# Mutating a minibinder against a bacterial ATP-grasp protein

The target was an ATP-grasp domain-containing protein from bacteria.

Target sequence: MRVAFVTTIDQDAIHDDVDLPLQIVAFADSGIDLIQAPWEDRTIDWDSFDLVVVRSPWNYVDRLDEFRHWLDARRHMRTIHNPVSLIEWNMDKRYLAVLAAHGVPVVPTVFVQALEEFQAAIASTGSPEIVVKPSVSAGSRLTGRFASDDSAAEELANRILSEGATVMVQPFASRIDVQGEIGTVLFDGVVSHSFRKAALLAEGGALVGGEYREEITAIVAPDDILAVVEVASRVATTIARESGWLAANDELLYGRYDVVRLDDGSPALLEAELFEPCFFLPTDSEAPRRFVDAVIRRLPNS

Starting binder sequence: MKKKRKFLESEVGDTLVVLIKAKLTREEAAEIIEELLKENPDIVVFVSGNGSYSFEDYDVDKVGDGYYRFRRKK

Here is the predicted structure of the unmutated complex.
């Protein structure tokens, strides 16, 4: 059995992929031939693999049109997980509005497509601090945290719009500075593990260049956090099935659901990462095997 | 996970897996690998950047792009 992990030739992305070494070991221990397959490599016959798992093509954000073409060329494939059409849907954070319309508690988000809408969007948050970012992005590209009356926020919004992107405006959840974000990873619709991604505080709060720092800790997620994850996962799966991206009895191979506490303490989904999440497998020594088992269930009976 | 180190130690079941950051020189990476091998006769190490490693007392196998398994010779 040959399984491809969709990766990249970008050395910075490779260095950031803390999951891949653990996955290589776990797949080798299970007798599965794991192929690191860069999406940029035109010599790869993607139809030749028994399964294609999208993992760490993280430089795609700098080459978005090329990556969209890569996805489109592979739309016929039933062996890509998660499915191409779900990936395209998930790449645009406007999926958060769809989840909210289906009853998922999400961080309040306003999407702005014209600059004249921006000040009304800020006002609707009712918050003294806001986050401004593009709806299609990864990491902190064109992302900023501002006081709601800071003119730099509109300057960033204008820059995002000038690139042809949609602007997201969110209230800043101040509890992130103390409590961080809680990520929960599911394989085949089943919770594997949870972790806390903590913000670095001012005194020791910056990453030190050239040194790897612990920002991620293993946790047992609180029940109210897991309830949001369960609803978000169920709704995302239902949408995928109703859209024809998944068969009626299939699960998503993986998903990571990031939940924060709003200022009133209530949990809300910040992101659902359904195609290229870091799982942070170092936080749970049994999680790599759980993922291998999920992959094995997708392989032909052998 | 340990903090403020030039490498990250992790586990897959009982197997130790180590990620060494790309900013190290070849010599620095080799020193870390040698130290780990004193206590761990069978490890998998990721060394970012293209390197070839040879240690007299260990068999070294490339198990992935940038990933090497070290086993103590019998």
């Amino acid at each position: 059995m040959r399984v491809a992990f969709v990766t990249t030739i970008d050395q910075d992305a490779i260095h950031d992929d803390v999951d891949l070494p653990l996955q290589i070991v776990a797949f080798a221990d299970s007798g599965i031939d794991l192929i690191q397959a860069p999406w940029e490599d035109r010599t790869i016959d993607w139809d030749s693999f028994d399964l294609v798992v999208v993992r760490s093509p993280w430089n795609y954000v700098d080459r978005l049109d090329e990556f969209r073409h890569w996805l489109d060329a592979r739309r016929h494939m039933r062996t890509i997980h998660n499915p191409v059409s779900l990936i395209e849907w998930n790449m645009d954070k406007r999926y958060l509005a769809v989840l909210a319309a289906h009853g998922v508690p999400v961080v309040p988000t306003v999407f702005v497509q014209a600059l004249e809408e921006f000040q009304a969007a800020i006002a609707s948050t009712g918050s003294p601090e806001i986050v401004v970012k593009p709806s299609v992005s990864a990491g902190s590209r064109l992302t900023g945290r501002f006081a709601s009356d800071d003119s730099a926020a509109e300057e960033l919004a204008n820059r995002i719009l000038s690139e042809g992107a949609t602007v997201m405006v969110q209230p800043f959840a101040s509890r992130i500075d103390v409590q961080g974000e809680i990520g929960t990873v599911l394989f085949d619709g089943v919770v594997s593990h949870s972790f806390r991604k903590a913000a670095l505080l001012a005194e020791g709060g910056a990453l030190v260049g050239g040194e790897y720092r612990e920002e991620i800790t293993a946790i047992v997620a609180p029940d109210d956090i897991l309830a949001v994850v369960e609803v978000a996962s169920r709704v995302a799966t239902t949408i995928a099935r109703e859209s024809g991206w998944l068969a009626a009895n299939d699960e998503l191979l993986y998903g990571r659901y990031d939940v924060v506490r709003l200022d009133d303490g209530s949990p809300a989904l910040l992101e659902a990462e359904l195609f290229e999440p870091c799982f942070f497998l170092p936080t749970d020594s049994e999680a790599p095997r759980r993922f291998v088992d999920a992959v094995i269930r997708r392989l032909p009976n052998s | 996970m340990k903090k403020k180190r030039k490498f990250l130690e992790s586990e897959v079941g009982d197997t130790l897996v180590v990620l060494i950051k790309a900013k190290l020189t070849r010599e620095e990476a080799a020193e870390i690998i040698e130290e780990l091998l004193k206590e761990n006769p069978d490890i998998v190490v990721f060394v970012s950047g293209n390197g070839s490693y040879s240690f007299e007392d260990y068999d070294v196998d490339k198990v992935g792009d940038g990933y090497y398994r070290f086993r103590r010779k019998k």

All structures here were predicted, and effects on binding were judged from those models rather than measured.

## Step 1: Positions 13 and 65

Mutating the binder from G to L at position 13 and from D to H at position 65 gave a design that ranked worse than the start. Both residues sat in loops. G13 had formed a backbone-to-backbone hydrogen bond with the target's S285, and the backbone of D65 had bonded to the target's Q36.

The variant could not be placed on the target with confidence, so its contacts were unknown. Glycine allows backbone shapes that leucine resists, and losing it may have strained the loop, though H65 could also have been responsible. Neither mutation was kept.

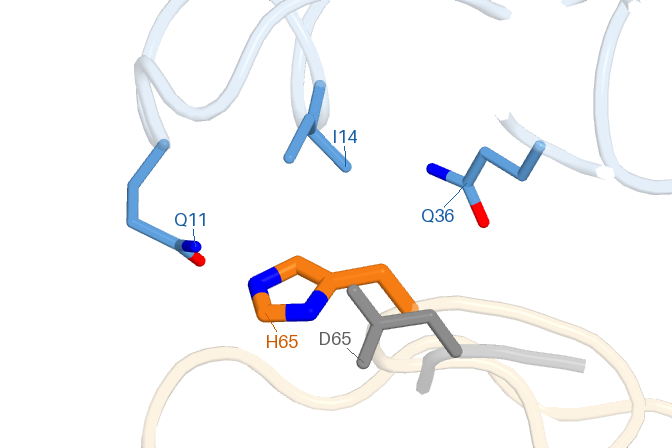
D to H at position 65 with the target's Q11, I14 and Q36, showing the old side chain in gray, the new one in orange and target residues in blue. Throughout, dashed lines are the polar contacts of just the one model drawn; only those that persist from model to model count as bonds in the text.

## Step 2: Positions 21 and 49

With K to A at position 21 and G to I at position 49, the design ranked about level with the start. Neither of these binder loop residues had held a consistent contact with the target, so there was no obvious interaction to lose. The variant's placement was uncertain, however, which left little to interpret. The starting design stayed in place.

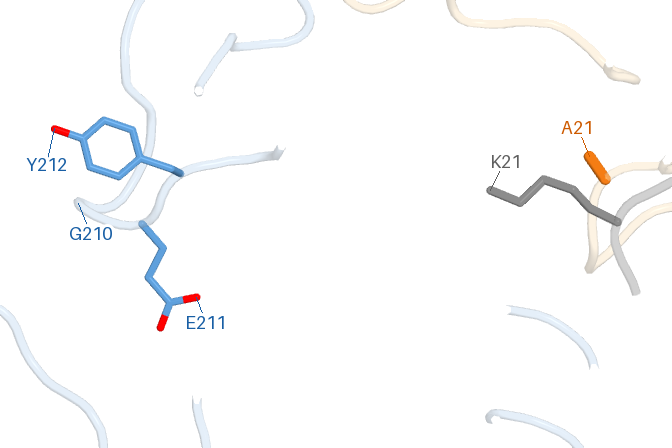
K to A at position 21, with the target's G210, E211 and Y212.

## Step 3: Position 46

F to Y at position 46 left the ranking essentially unchanged. On the binder's third strand, F46 had rested against the target's H15. Tyrosine preserved that contact, reached the target's I14 as well, and formed a hydrogen bond to H15.

The extra interactions brought no clear predicted benefit, perhaps because a new hydrogen bond often just replaces one with water. The mutation was set aside.

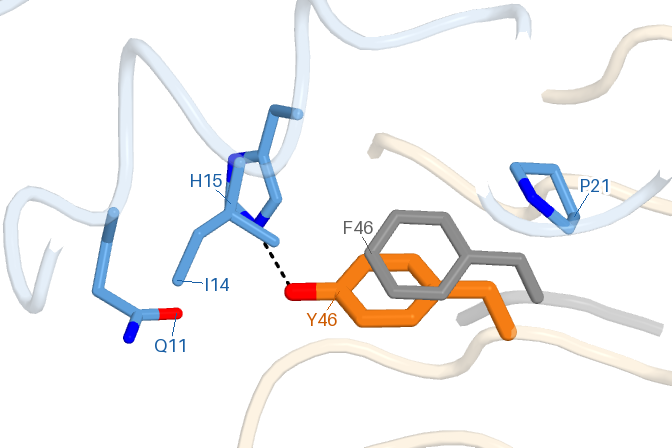
F to Y at position 46, with the target's Q11, I14, H15 and P21.

## Step 4: Positions 4 and 65

The pairing of K to H at position 4 and D to N at position 65 ranked much like the start. The binder's position 4, in a loop, had no lasting target contact with either side chain. N65 retained the backbone hydrogen bond to the target's Q36 and also leaned against that residue.

Asparagine is close to aspartate in shape, and the bond did not involve the side chain, which may explain why losing the charge was tolerated. Neither mutation was carried forward.

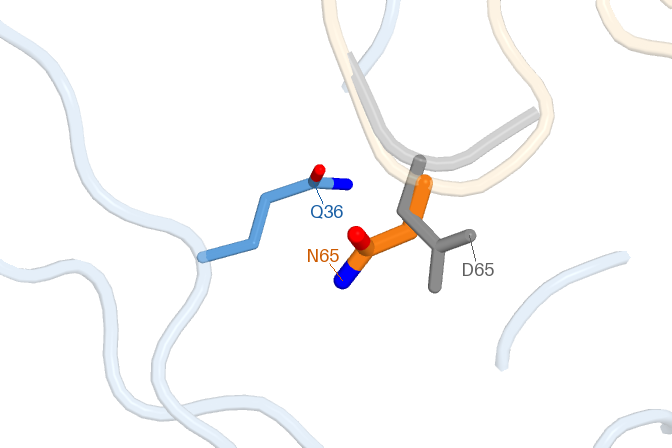
D to N at position 65, with the target's Q36.

## Step 5: Positions 12 and 69

The design ranked worse after V to F at position 12 and R to M at position 69. V12, on the binder's first strand, had nestled among the target's L22, V25, A26 and P288. R69, on the fifth strand, had only grazed the target's D29.

No reliable binding arrangement emerged for the variant. A phenyl ring may have been too bulky for the hydrophobic space that valine filled, but methionine also removed a positive charge near D29, and the two effects could not be separated. Both mutations were dropped.

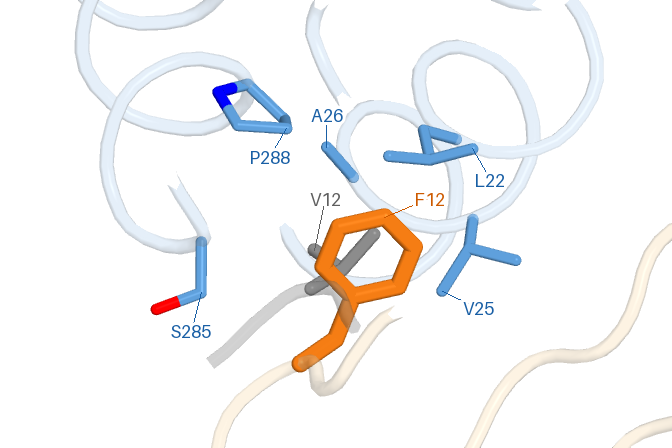
V to F at position 12, laid onto the earlier design's pose, with the target's L22, V25, A26, S285 and P288.

## Step 6: Positions 17 and 67

Combining V to A at position 17 with Y to M at position 67 produced a worse-ranking design. V17, on the binder's second strand, had covered the target's P21 and L22, while Y67, on the fifth, had lain against the target's P21 and I24.

The variant's position on the target was unresolved. Alanine offers less nonpolar surface than valine, and methionine trades a flat ring for a flexible chain, so either could have loosened the packing around P21. The start remained the best design so far.

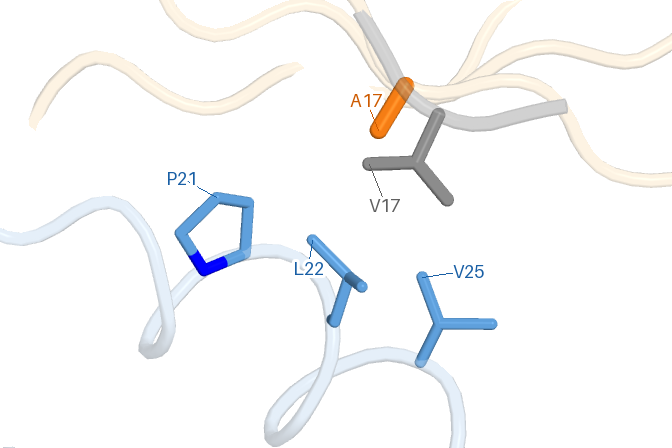
V to A at position 17, laid onto the earlier design's pose, with the target's P21, L22 and V25.

## Step 7: Position 3

K to D at position 3 made no real difference to the ranking. K3, in the binder's opening loop, had just brushed the target's E214, and D3 made no consistent contact. That a charge reversal mattered so little suggested the encounter with E214 had contributed little. Lysine was retained.

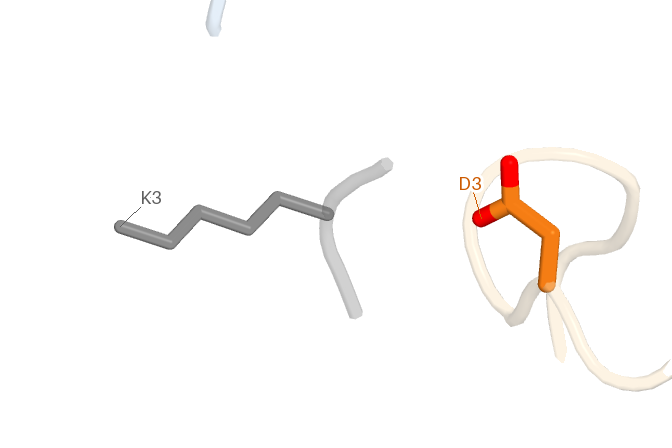
K to D at position 3, with the old binder laid onto the new pose and no target residue close enough to be drawn.

## Step 8: Position 11

E to Y at position 11 ranked better than the start. E11, on the binder's first strand, had made only glancing contact with the target's L22 and S285, and Y11 had no steady contact at all.

The contacts therefore did not explain the gain. Tyrosine generally suits a β-strand better than glutamate does, so it might have steadied the strand carrying V12. This variant became the best design so far.

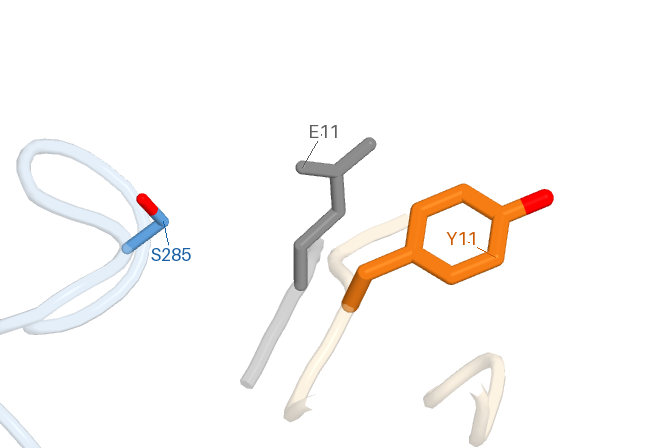
E to Y at position 11, with the target's S285.

## Step 9: Positions 7 and 30

Adding F to Y at position 7 and A to V at position 30 made the design rank better again. Neither position 7, on the binder's first strand, nor position 30, in its helix, held a contact with the target before or after.

The binder did shift on the target, and its L19 picked up a contact with the target's P21 while its V17 lost one. The benefit was presumably indirect and could not be assigned to either mutation. Both were carried forward alongside Y11.

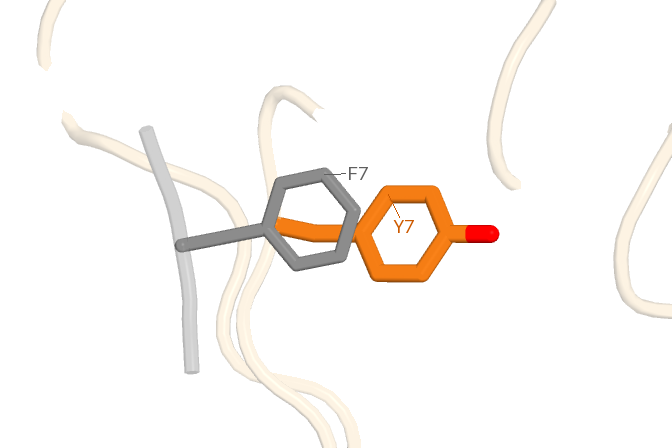
F to Y at position 7, with no target residue close enough to be drawn.

## Step 10: Position 12

V to I at position 12 ranked far worse than the best design so far. The binder's V12 had still been seated among the target's L22, V25, A26 and P288, whereas the isoleucine variant had no dependable placement.

Isoleucine is hydrophobic and β-branched like valine, with just one more carbon. Since this was the only mutation, the result suggested a tight size limit at this site, consistent with the phenylalanine variant in step 5. Valine stayed.

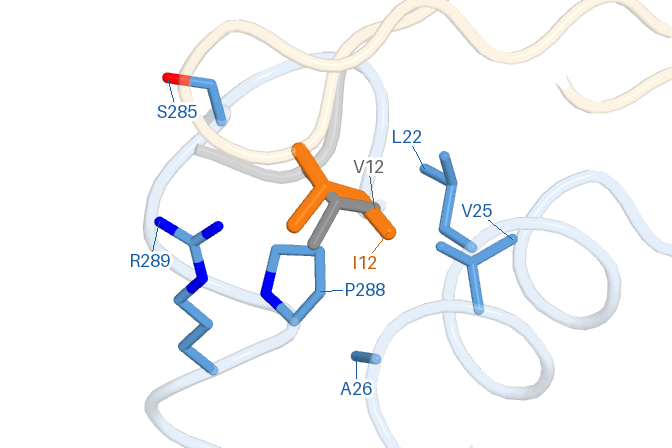
V to I at position 12, with the target's L22, V25, A26, S285, P288 and R289.

## Step 11: Positions 10 and 67

A variant carrying S to Q at position 10 and Y to D at position 67 ranked far worse. S10, on the binder's first strand, had sat against the target's L22, and Y67 had covered the target's P21 and I24.

The prediction did not settle on a convincing complex. Glutamine may have crowded a spot that suited serine, while aspartate offered a short, charged side chain to a nonpolar patch. Either could account for the drop, and neither was kept.

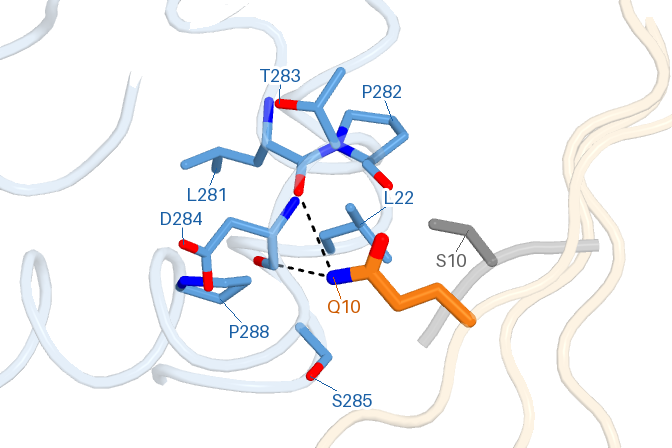
S to Q at position 10, with the target's L22, P282, S285 and P288 among the residues drawn.

## Step 12: Positions 10 and 67

S to N at position 10, together with Y to R at position 67, also ranked far worse. The binder's contacts from S10 to the target's L22, and from Y67 to the target's P21 and I24, could not be followed because the variant's placement was again unreliable.

With both charges now tried at position 67, the missing ring seemed a likelier explanation than the sign of the charge. Both variants had also enlarged position 10, however, so the cause remained open. S10 and Y67 were retained.

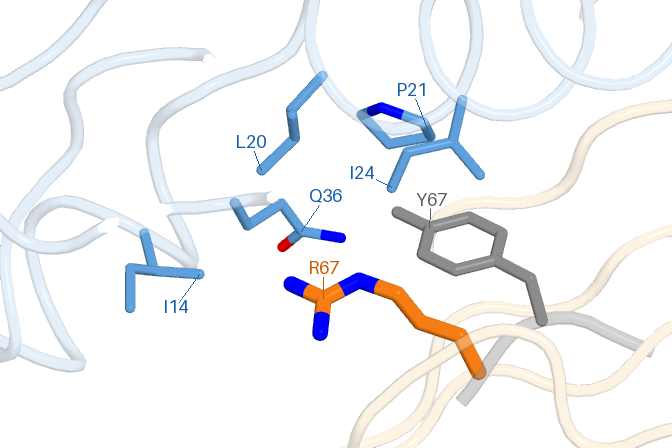
Y to R at position 67, with the target's I14, L20, P21, I24 and Q36.

## Step 13: Positions 12 and 67

The mutations V to M at position 12 and Y to P at position 67 left the design ranking far worse. The binder's M12 still met the target's V25, A26 and P288 but lost L22. Its P67 kept the target's I24 but lost P21, which the binder's F46 now contacted.

Methionine may have been another poor fit for a valine-sized space, and proline, which lacks a backbone NH, could have disturbed the fifth strand as well as removing the aromatic ring. The pair was discarded.

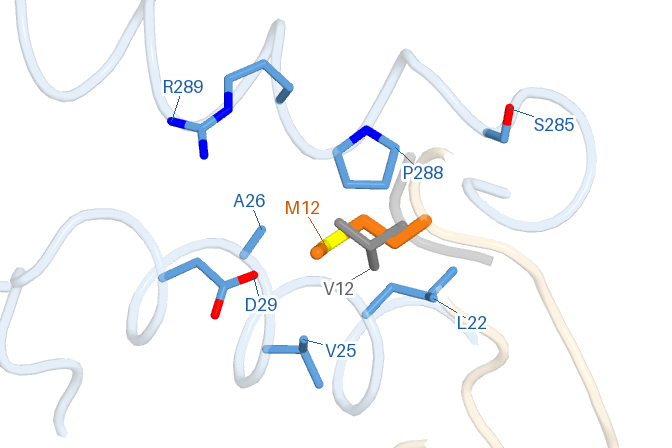
V to M at position 12, with the target's L22, V25, A26 and P288 among the residues drawn.

## Step 14: Positions 63 and 64

With V to I at position 63 and G to E at position 64, the design ranked better. Both sat on the binder's fourth strand. I63 only skimmed the target's I24 and A28, just as valine had. G64 had scarcely reached I24, but E64 packed against it and formed a hydrogen bond to the target's Q36.

Glutamate's methylene groups can cover a nonpolar neighbor while its tip accepts a hydrogen bond. That made E64 a plausible source of the gain, though it was not tested alone. Both mutations joined the best design so far.

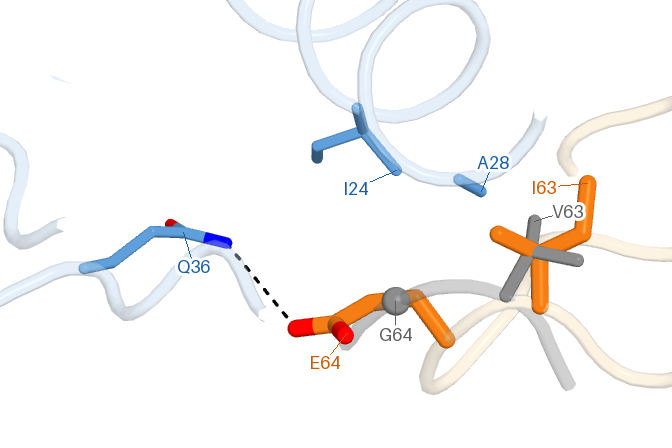
V to I at position 63 and G to E at position 64, with the target's I24, A28 and Q36.

## Step 15: Positions 19 and 46

L to V at position 19 and F to Y at position 46 together ranked better. On the binder's second strand, V19 rested on the target's P21, as leucine had. Position 46 by now had no regular target contact with either ring.

The contacts gave no clear reason for the improvement, although valine's preference for strands may have helped. Y46 had been neutral in step 3, but that was before the binder shifted, so V19 could not take sole credit. Both were kept.

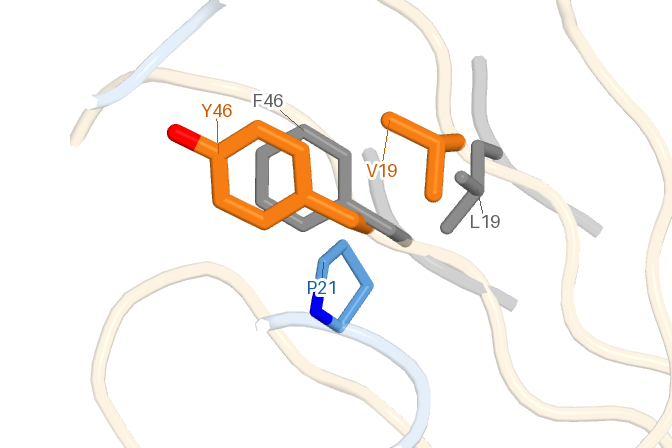
L to V at position 19 and F to Y at position 46, with the target's P21.

## Step 16: Positions 11 and 64

Y to M at position 11 and E to K at position 64 ranked about the same as the best design so far. The binder's Y11 had by then been lightly touching the target's L22, S285 and P288, while M11 packed against S285. K64 kept the contact with the target's I24 but hydrogen-bonded to the backbone of the target's L34 in place of Q36.

Glutamate and lysine both have a nonpolar stem and a polar tip, which may have mattered more than their charge. Neither mutation was adopted.

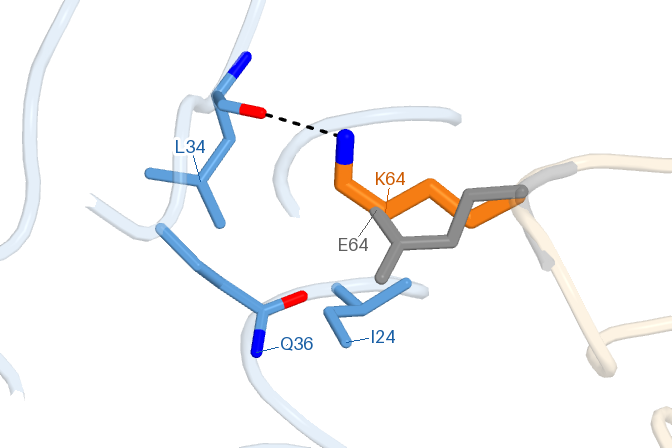
E to K at position 64, with the target's I24, L34 and Q36.

## What the predictions favor on this target

The best design overall came from step 15 and ranked far better than the start, with a confidently predicted interface. It carried Y7, Y11, V19, V30, Y46, I63 and E64.

Final binder sequence: MKKKRKYLESYVGDTLVVVIKAKLTREEAVEIIEELLKENPDIVVYVSGNGSYSFEDYDVDKIEDGYYRFRRKK

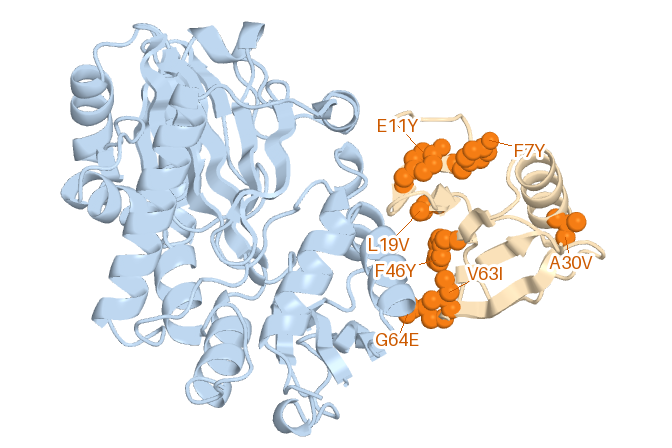
The final complex, with the target in pale blue, the binder in pale orange and side chains that differ from the start as orange spheres.

The predictions favored a β-sheet presenting compact hydrophobic side chains to the target's helical stretch from P21 to A26. The binder's V12 sat among the target's L22, V25, A26 and P288, its V17 on L22 and V25, its V19 on P21 and its V44 on V25. The aromatic Y67 covered the target's P21 and I24, and the small S10 fitted against L22 and P282.

Polar contacts completed the modelled interface. The binder's G13 bonded backbone to backbone with the target's S285, and its R69 formed a salt bridge with the target's D29. Position 64 appeared to suit a long side chain able to cover the target's I24 and reach a hydrogen-bond partner such as Q36.

The clearest thing to avoid was enlarging the binder's V12, where one extra carbon was predicted to be very costly. Variants replacing S10, G13, V17, Y67 or R69 also ranked worse, though always with a second mutation present. Some gains came from positions with little or no target contact, so the predictions favored preserving the close-fitting core while exploring the residues around it.